Interviewer: What is the target, and what does its site look like?

Designer: It is a bacterial protein annotated as a twin-arginine translocation pathway signal, possibly just one domain of it. The site spans helix, strand and loop residues, mixing nonpolar side chains with arginines and amides. All structures and binding effects discussed here come from computation rather than experiment.

Interviewer: The target sequence is: MDREAISDGHAGLSRRAFLRGALAAGAGLLLCPVPQSVRAAVPPVRRRLAFYHTHTEKNLELTYAIGRIYNPVAMNQLNAYLGDFRTGEIHPIDPQLMDILWALQKRIGGRGVFSVISGYRSPHTNAALKRRSRGVAGNSLHMQGKAIDVRFSEVASEALRDYAIDLQAGGVGFYPDSDFVHLDTGRVRTW

The starting design, a 63-residue minibinder, is: MKYRFKFIKFYDKETGLENAIYDVFSDEGSLSFDNEEFLDWLEENYDEVDKDELEKELEKLKQ

Structure prediction before any mutation:
């Protein structure tokens, strides 16, 4: 309810504007400075992210939260989008993981696209990957919907890693040969 | 103003995704929104909305 309020929709219809206000220039009446209430309230922050999935080749852009409110339908779309693309299995994604991405985007300078290399991994997928690589943990946060492997369109992955480390919001892993950063909502730690 | 909410989840066959209709009721009547329209309305009305009540109704959409 931003501009409206002339003094109070309220019946008293805000003095703000009015103040303006309502009063004239010149003597006396200029003693009505614009009331503090005329300054617009700070609007709740809409948190929007854009993705490209490197394996499914699908895009998704959406607003997943406003203020303290997460939109469950948007989160369900993210759950499906970040599901295990190898098996089709879907698992809830930790909303705080999206908040890490949003905070990175904001610190880096706003709009960009996260390229997703990996989101949720089913136990089957994680076990298969572990057999092929010593770097895959048997109890990966990817299996809990709490981790994502990404690049970001606006900076190189080494810089993305540095921004993520500065957030101190969870685990950060850097994989320069594969060119991505692992982010999770676990303990603050880096590798 | 006091707002009341009734949200209805459905499966959208065209997108293959879950979606919802957001009904908002007040003394002045009711409005029915899709997801983006509801977010627009909510941004404009955020300070007037009881967030706890909104969150309770949103919680029903998680199931």

Each mutant is compared with the parent sequence, meaning the best design so far. What does E55W do, in the binder's second helix?

Designer: It is predicted to be deleterious. A negative charge gives way to a large aromatic ring, but neither the starting design nor the mutant has a reliable placement on the target, so contacts cannot explain the result.

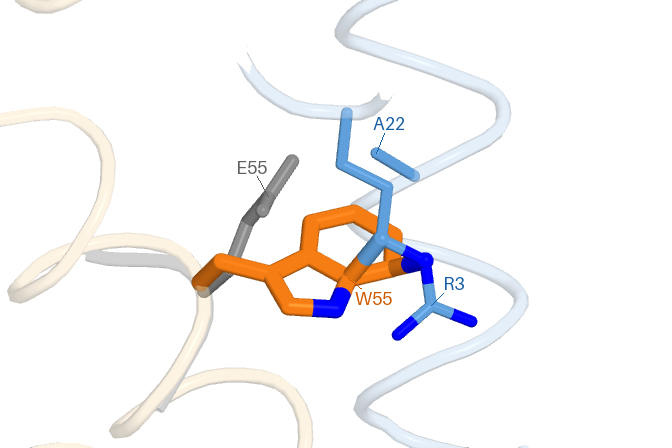
Binder substitution E55W is shown with target Arg3 and Ala22, with the old side chain in gray, the new one in orange and target residues in blue. Each close-up shows one of several predicted models, with close polar atoms joined by dashes; the description keeps to bonds found in a majority of the models.

Interviewer: What about E43K, in the first helix?

Designer: This charge reversal is also predicted to be deleterious. The binder still finds no definite position, which leaves the cause unclear.

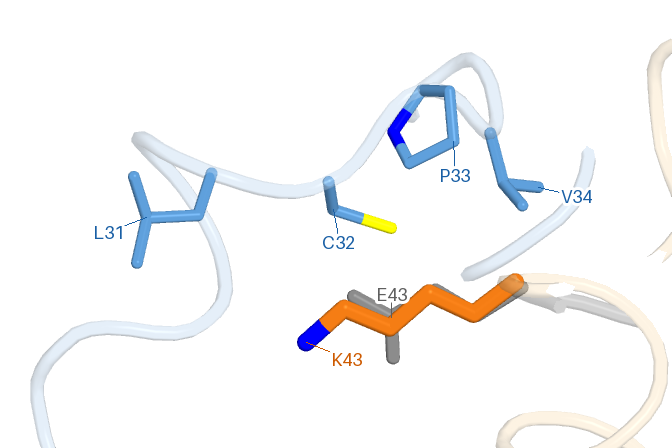
Binder substitution E43K appears with target Leu31, Cys32, Pro33 and Val34.

Interviewer: And L17V, in the second strand?

Designer: Again the prediction is deleterious, so the starting design stays. Valine generally suits strands, but there is no dependable interface here to interpret.

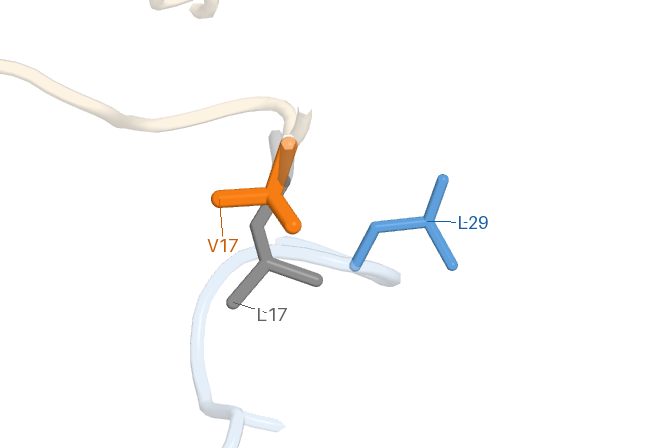
Binder substitution L17V is drawn with target Leu29.

Interviewer: How does L39F fare, in the first helix?

Designer: It is predicted to be strongly beneficial and becomes the parent sequence. The binder, previously unplaced, now settles with its Phe39 against target Ile66, Ile69, Tyr70, Asn71 and Pro72. The broad, flat ring probably covers this largely nonpolar patch better than leucine can, providing an anchor.

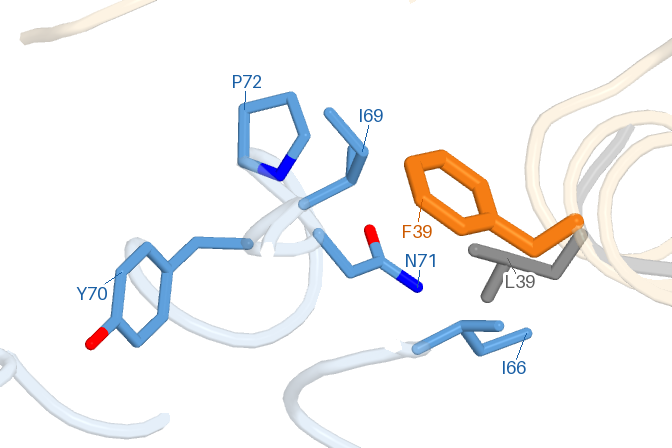
Binder substitution L39F is shown with target Ile66, Ile69, Tyr70, Asn71 and Pro72.

Interviewer: What happens with E18Y, in the second strand?

Designer: A large beneficial effect is predicted, and the substitution is carried forward. Binder Glu18 only grazes target Asn76, whereas Tyr18 hydrogen-bonds to it through its own backbone. The binder also shifts, bringing its Leu42 against target Ile66. Since a backbone bond needs no aromatic ring, the gain may reflect better seating of the strand or removal of the charge.

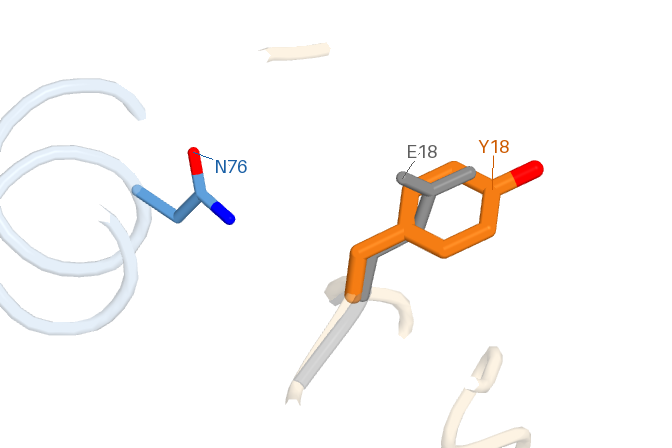
Binder substitution E18Y appears with target Asn76.

Interviewer: What about N19S, L31R and K51L together?

Designer: The combination is predicted to be neutral and is not kept. In the binder's second strand, Asn19 rests on target Val73, which the shorter serine hardly reaches. Position 31, in the third strand, makes no lasting contact as leucine or arginine. Position 51, in the second helix, stays against target Arg68 and Ile69 despite a shift in pose.

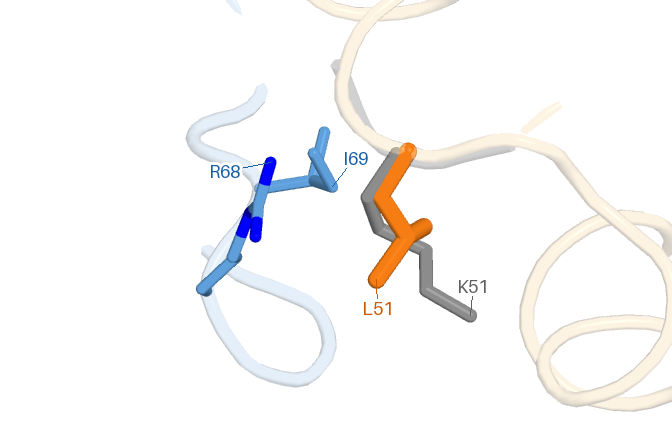
Binder substitution K51L from this mutant is drawn with target Arg68 and Ile69.

Interviewer: And K51L alone?

Designer: That too is predicted to be neutral, so the parent sequence stands. The binder moves, but leucine meets target Arg68 and Ile69 as lysine does. Lysine's hydrocarbon stem may already supply what leucine offers.

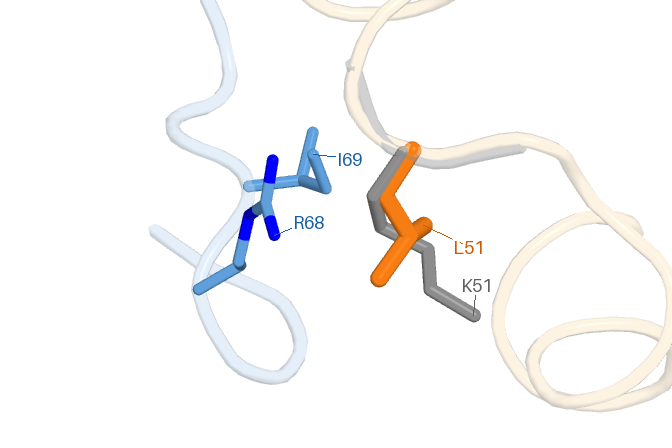
The single binder substitution K51L is shown with target Arg68 and Ile69.

Interviewer: What does N35I do, in the first helix?

Designer: It is predicted to be strongly deleterious. Binder Asn35 hydrogen-bonds to target Asn71 and lies against Val73. Isoleucine touches target Asn71 and Ala74, but its side chain cannot hydrogen-bond. As the pose shifts, binder Phe39 and Leu61 lose target Pro72, and binder Leu42 loses target Ile69. Binder Tyr22 gains a hydrogen bond to target Asn71, and binder Glu36 gains salt bridges to target Arg46 and Arg48, yet these apparently do not compensate. The original amide probably helps align the nonpolar contacts.

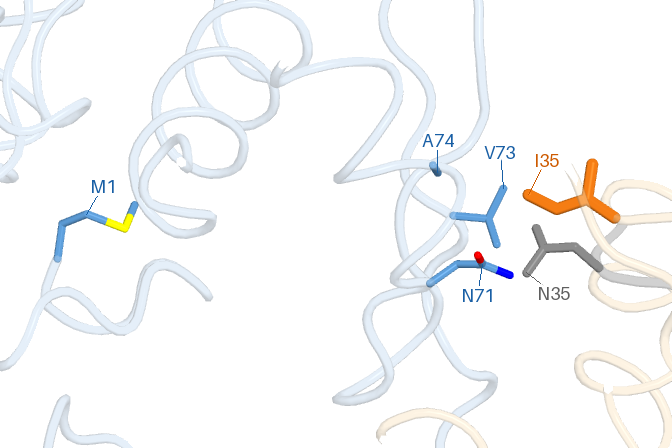
Binder substitution N35I appears with target Met1, Asn71, Val73 and Ala74.

Interviewer: How about D23Y, in the second strand?

Designer: The predicted effect is deleterious. Binder Asp23 has no consistent partner, while tyrosine lies against target Gln96 and Asp99 and hydrogen-bonds to the latter. Those contacts come with a different binding arrangement, presumably a less favorable one.

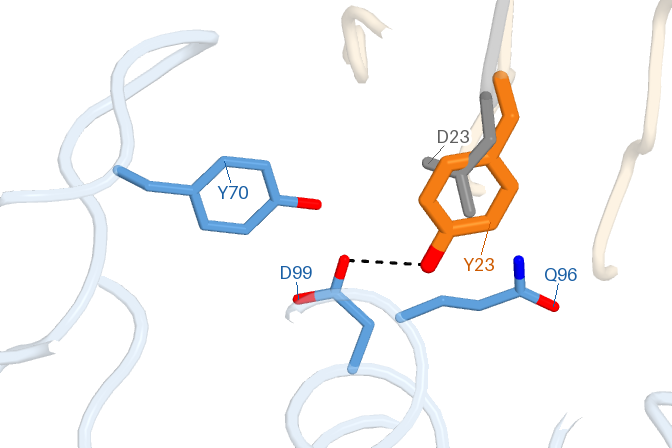
Binder substitution D23Y is drawn with target Tyr70, Gln96 and Asp99.

Interviewer: What comes of combining E43K, N45T and Y46F in the first helix?

Designer: Together they are predicted to be strongly deleterious. Binder Glu43 forms a salt bridge with target Arg46 and touches Pro44 and Ile66; lysine keeps only a contact with Arg46, now between like charges. Binder Tyr46 hydrogen-bonds to the backbone of target Arg68. Phenylalanine, lacking the hydroxyl, loses that bond and trades target Gly67 for Ile69 while staying on Pro44 and Ile66. Binder position 45 has no stable contact either way.

The binder also shifts: its Phe39 and Leu42 lose target Pro72 and Ile66, respectively, while its Asp23 pairs with target Arg3. The lost polar links are plausible causes, but no single substitution can be blamed.

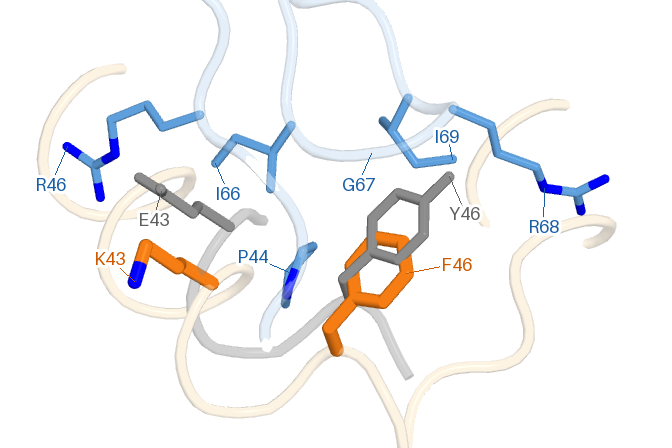
Binder substitutions Y46F and E43K are shown with target Pro44, Arg46, Ile66, Gly67, Arg68 and Ile69.

Interviewer: And Y18Q, A20V and K51L together?

Designer: This mutant is predicted to be beneficial, and all three substitutions enter the parent sequence. Binder Gln18 keeps the backbone bond to target Asn76. Nearby on the second strand, Val20 sits against target Val73, which alanine only brushes, while binder Leu51 retains target Arg68 and Ile69. A shift costs binder Asp40 its salt bridge to target Arg46, and binder Leu42 and Glu43 their contacts with target Ile66. Valine's extra bulk is an appealing explanation, given that K51L alone is neutral, but its effect cannot be separated from the others.

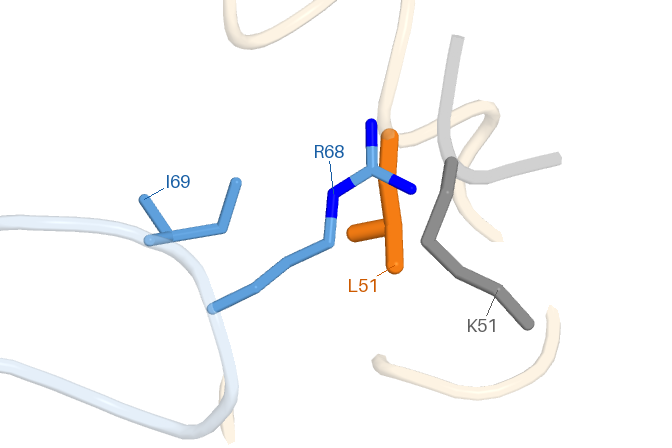
Binder substitution K51L within this combination appears with target Arg68 and Ile69.

Interviewer: What does L51W do?

Designer: A strongly deleterious effect is predicted. Tryptophan keeps leucine's contacts with target Arg68 and Ile69, adding Pro44 and a backbone hydrogen bond to Arg68. In the shifted pose, binder Asp40 pairs with target Arg46, and binder Tyr46 reaches target Ala41 and Val42. However, binder Phe39, Leu42 and Glu43 lose target Tyr70, Ile69 and Pro44, respectively. Lysine and leucine both fit here, so the bulky ring may be prying the first helix out of place.

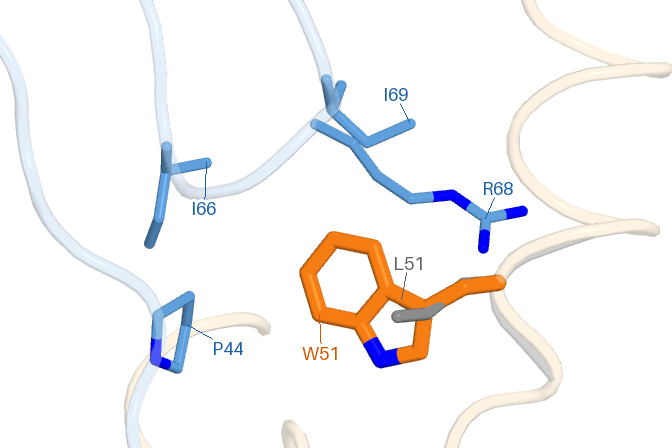
Binder substitution L51W is drawn with target Pro44, Ile66, Arg68 and Ile69.

Interviewer: How does Y22L fare, in the second strand?

Designer: It is predicted to be strongly deleterious. Binder Tyr22 only skims target Asn71, Pro72 and Val73, and leucine holds none of them. The binder shifts, its Val20 leaving target Val73 while its Asp40 pairs with target Arg46. Such light contacts hardly explain so large an effect; perhaps the ring supports neighboring binder residues.

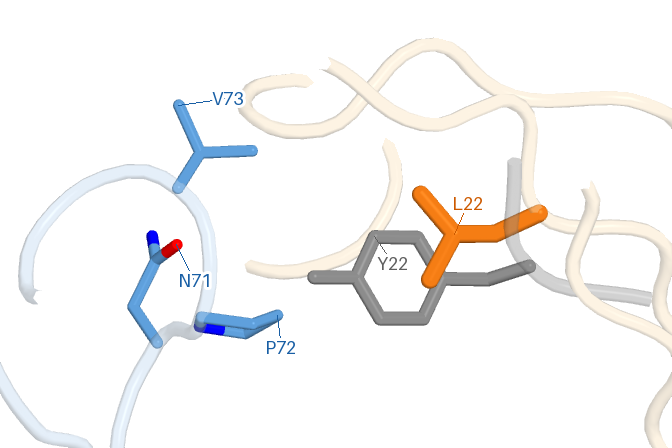
Binder substitution Y22L is shown with target Asn71, Pro72 and Val73.

Interviewer: What about F33M, in the third strand?

Designer: The prediction is neutral, and the parent sequence is unchanged. Binder Phe33 has just a glancing contact with target Arg15, and methionine has no persistent one. Although the pose shifts, this ring seems to contribute little.

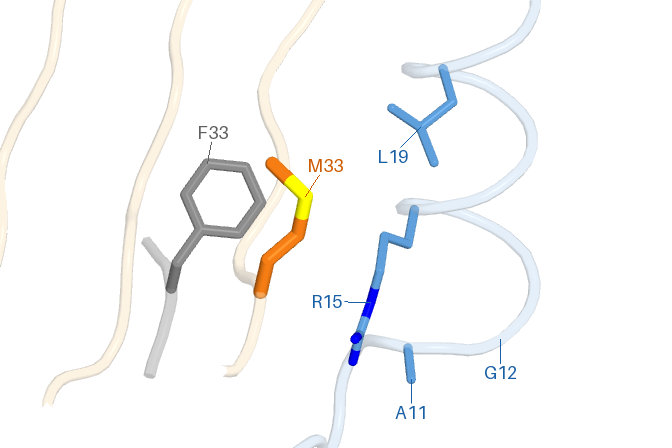
Binder substitution F33M appears with target Ala11, Gly12, Arg15 and Leu19.

Interviewer: And L17Y, N19P and L51Y together?

Designer: They are predicted to be strongly deleterious. In the parent sequence, Leu17 meets target Gln77, Asn19 meets target Val73, and Leu51 meets target Arg68 and Ile69. The mutant has no reliable placement at all. Proline lacks a backbone amide hydrogen and may disrupt the strand, while tyrosine may crowd position 51, but their individual roles are unresolved.

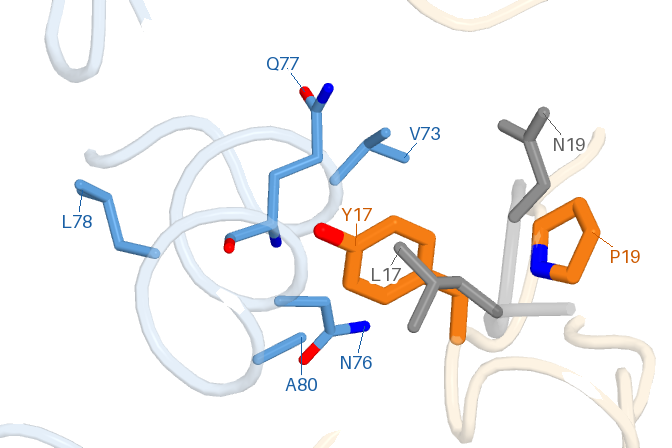
Binder substitutions L17Y and N19P are drawn with target Val73, Asn76, Gln77, Leu78 and Ala80.

Interviewer: Which design comes out best overall?

Designer: The one carrying E18Q, A20V, L39F and K51L relative to the start: MKYRFKFIKFYDKETGLQNVIYDVFSDEGSLSFDNEEFFDWLEENYDEVDLDELEKELEKLKQ

It is predicted to be far better than the starting design, with a confidently modelled interface.

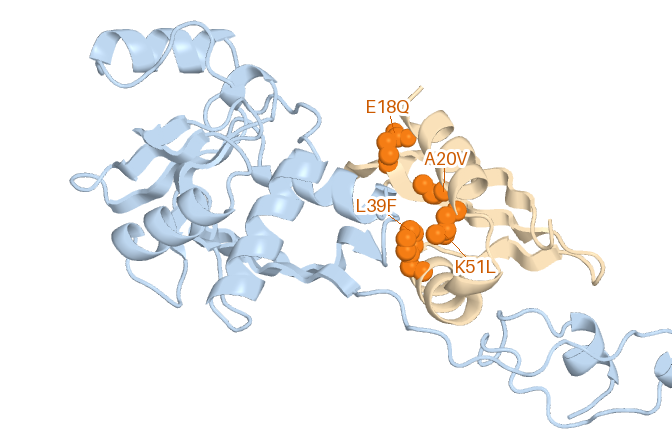
The whole final complex shows the target in pale blue and the binder in pale orange, with side chains that differ from the start as orange spheres.

Interviewer: So what does this target want from a binder?

Designer: The predictions favor nonpolar coverage of the target from Ile66 to Val73. Binder Phe39 is central, with leucines 42 and 54 on target Ile69 and leucines 58 and 61 on target Pro72. The binder's second strand adds a backbone bond from position 18 to target Asn76, a possibly helpful valine at 20, and a tyrosine at 22 that leucine cannot replace.

Around that core, they favor matched polar partners: binder Asn35 with target Asn71, and binder Tyr46 with the backbone of target Arg68. Acidic residues face the arginines, with binder Glu37 at target Arg15, binder Glu43 at target Arg46, and binder Asp52 and Glu55 at target Arg68, though their separate contributions are uncertain.

The predictions argue against removing those polar groups, placing a bulky aromatic at binder position 51, and probably putting proline in the second strand. They also disfavor gaining peripheral contacts at the expense of the packing around binder Phe39.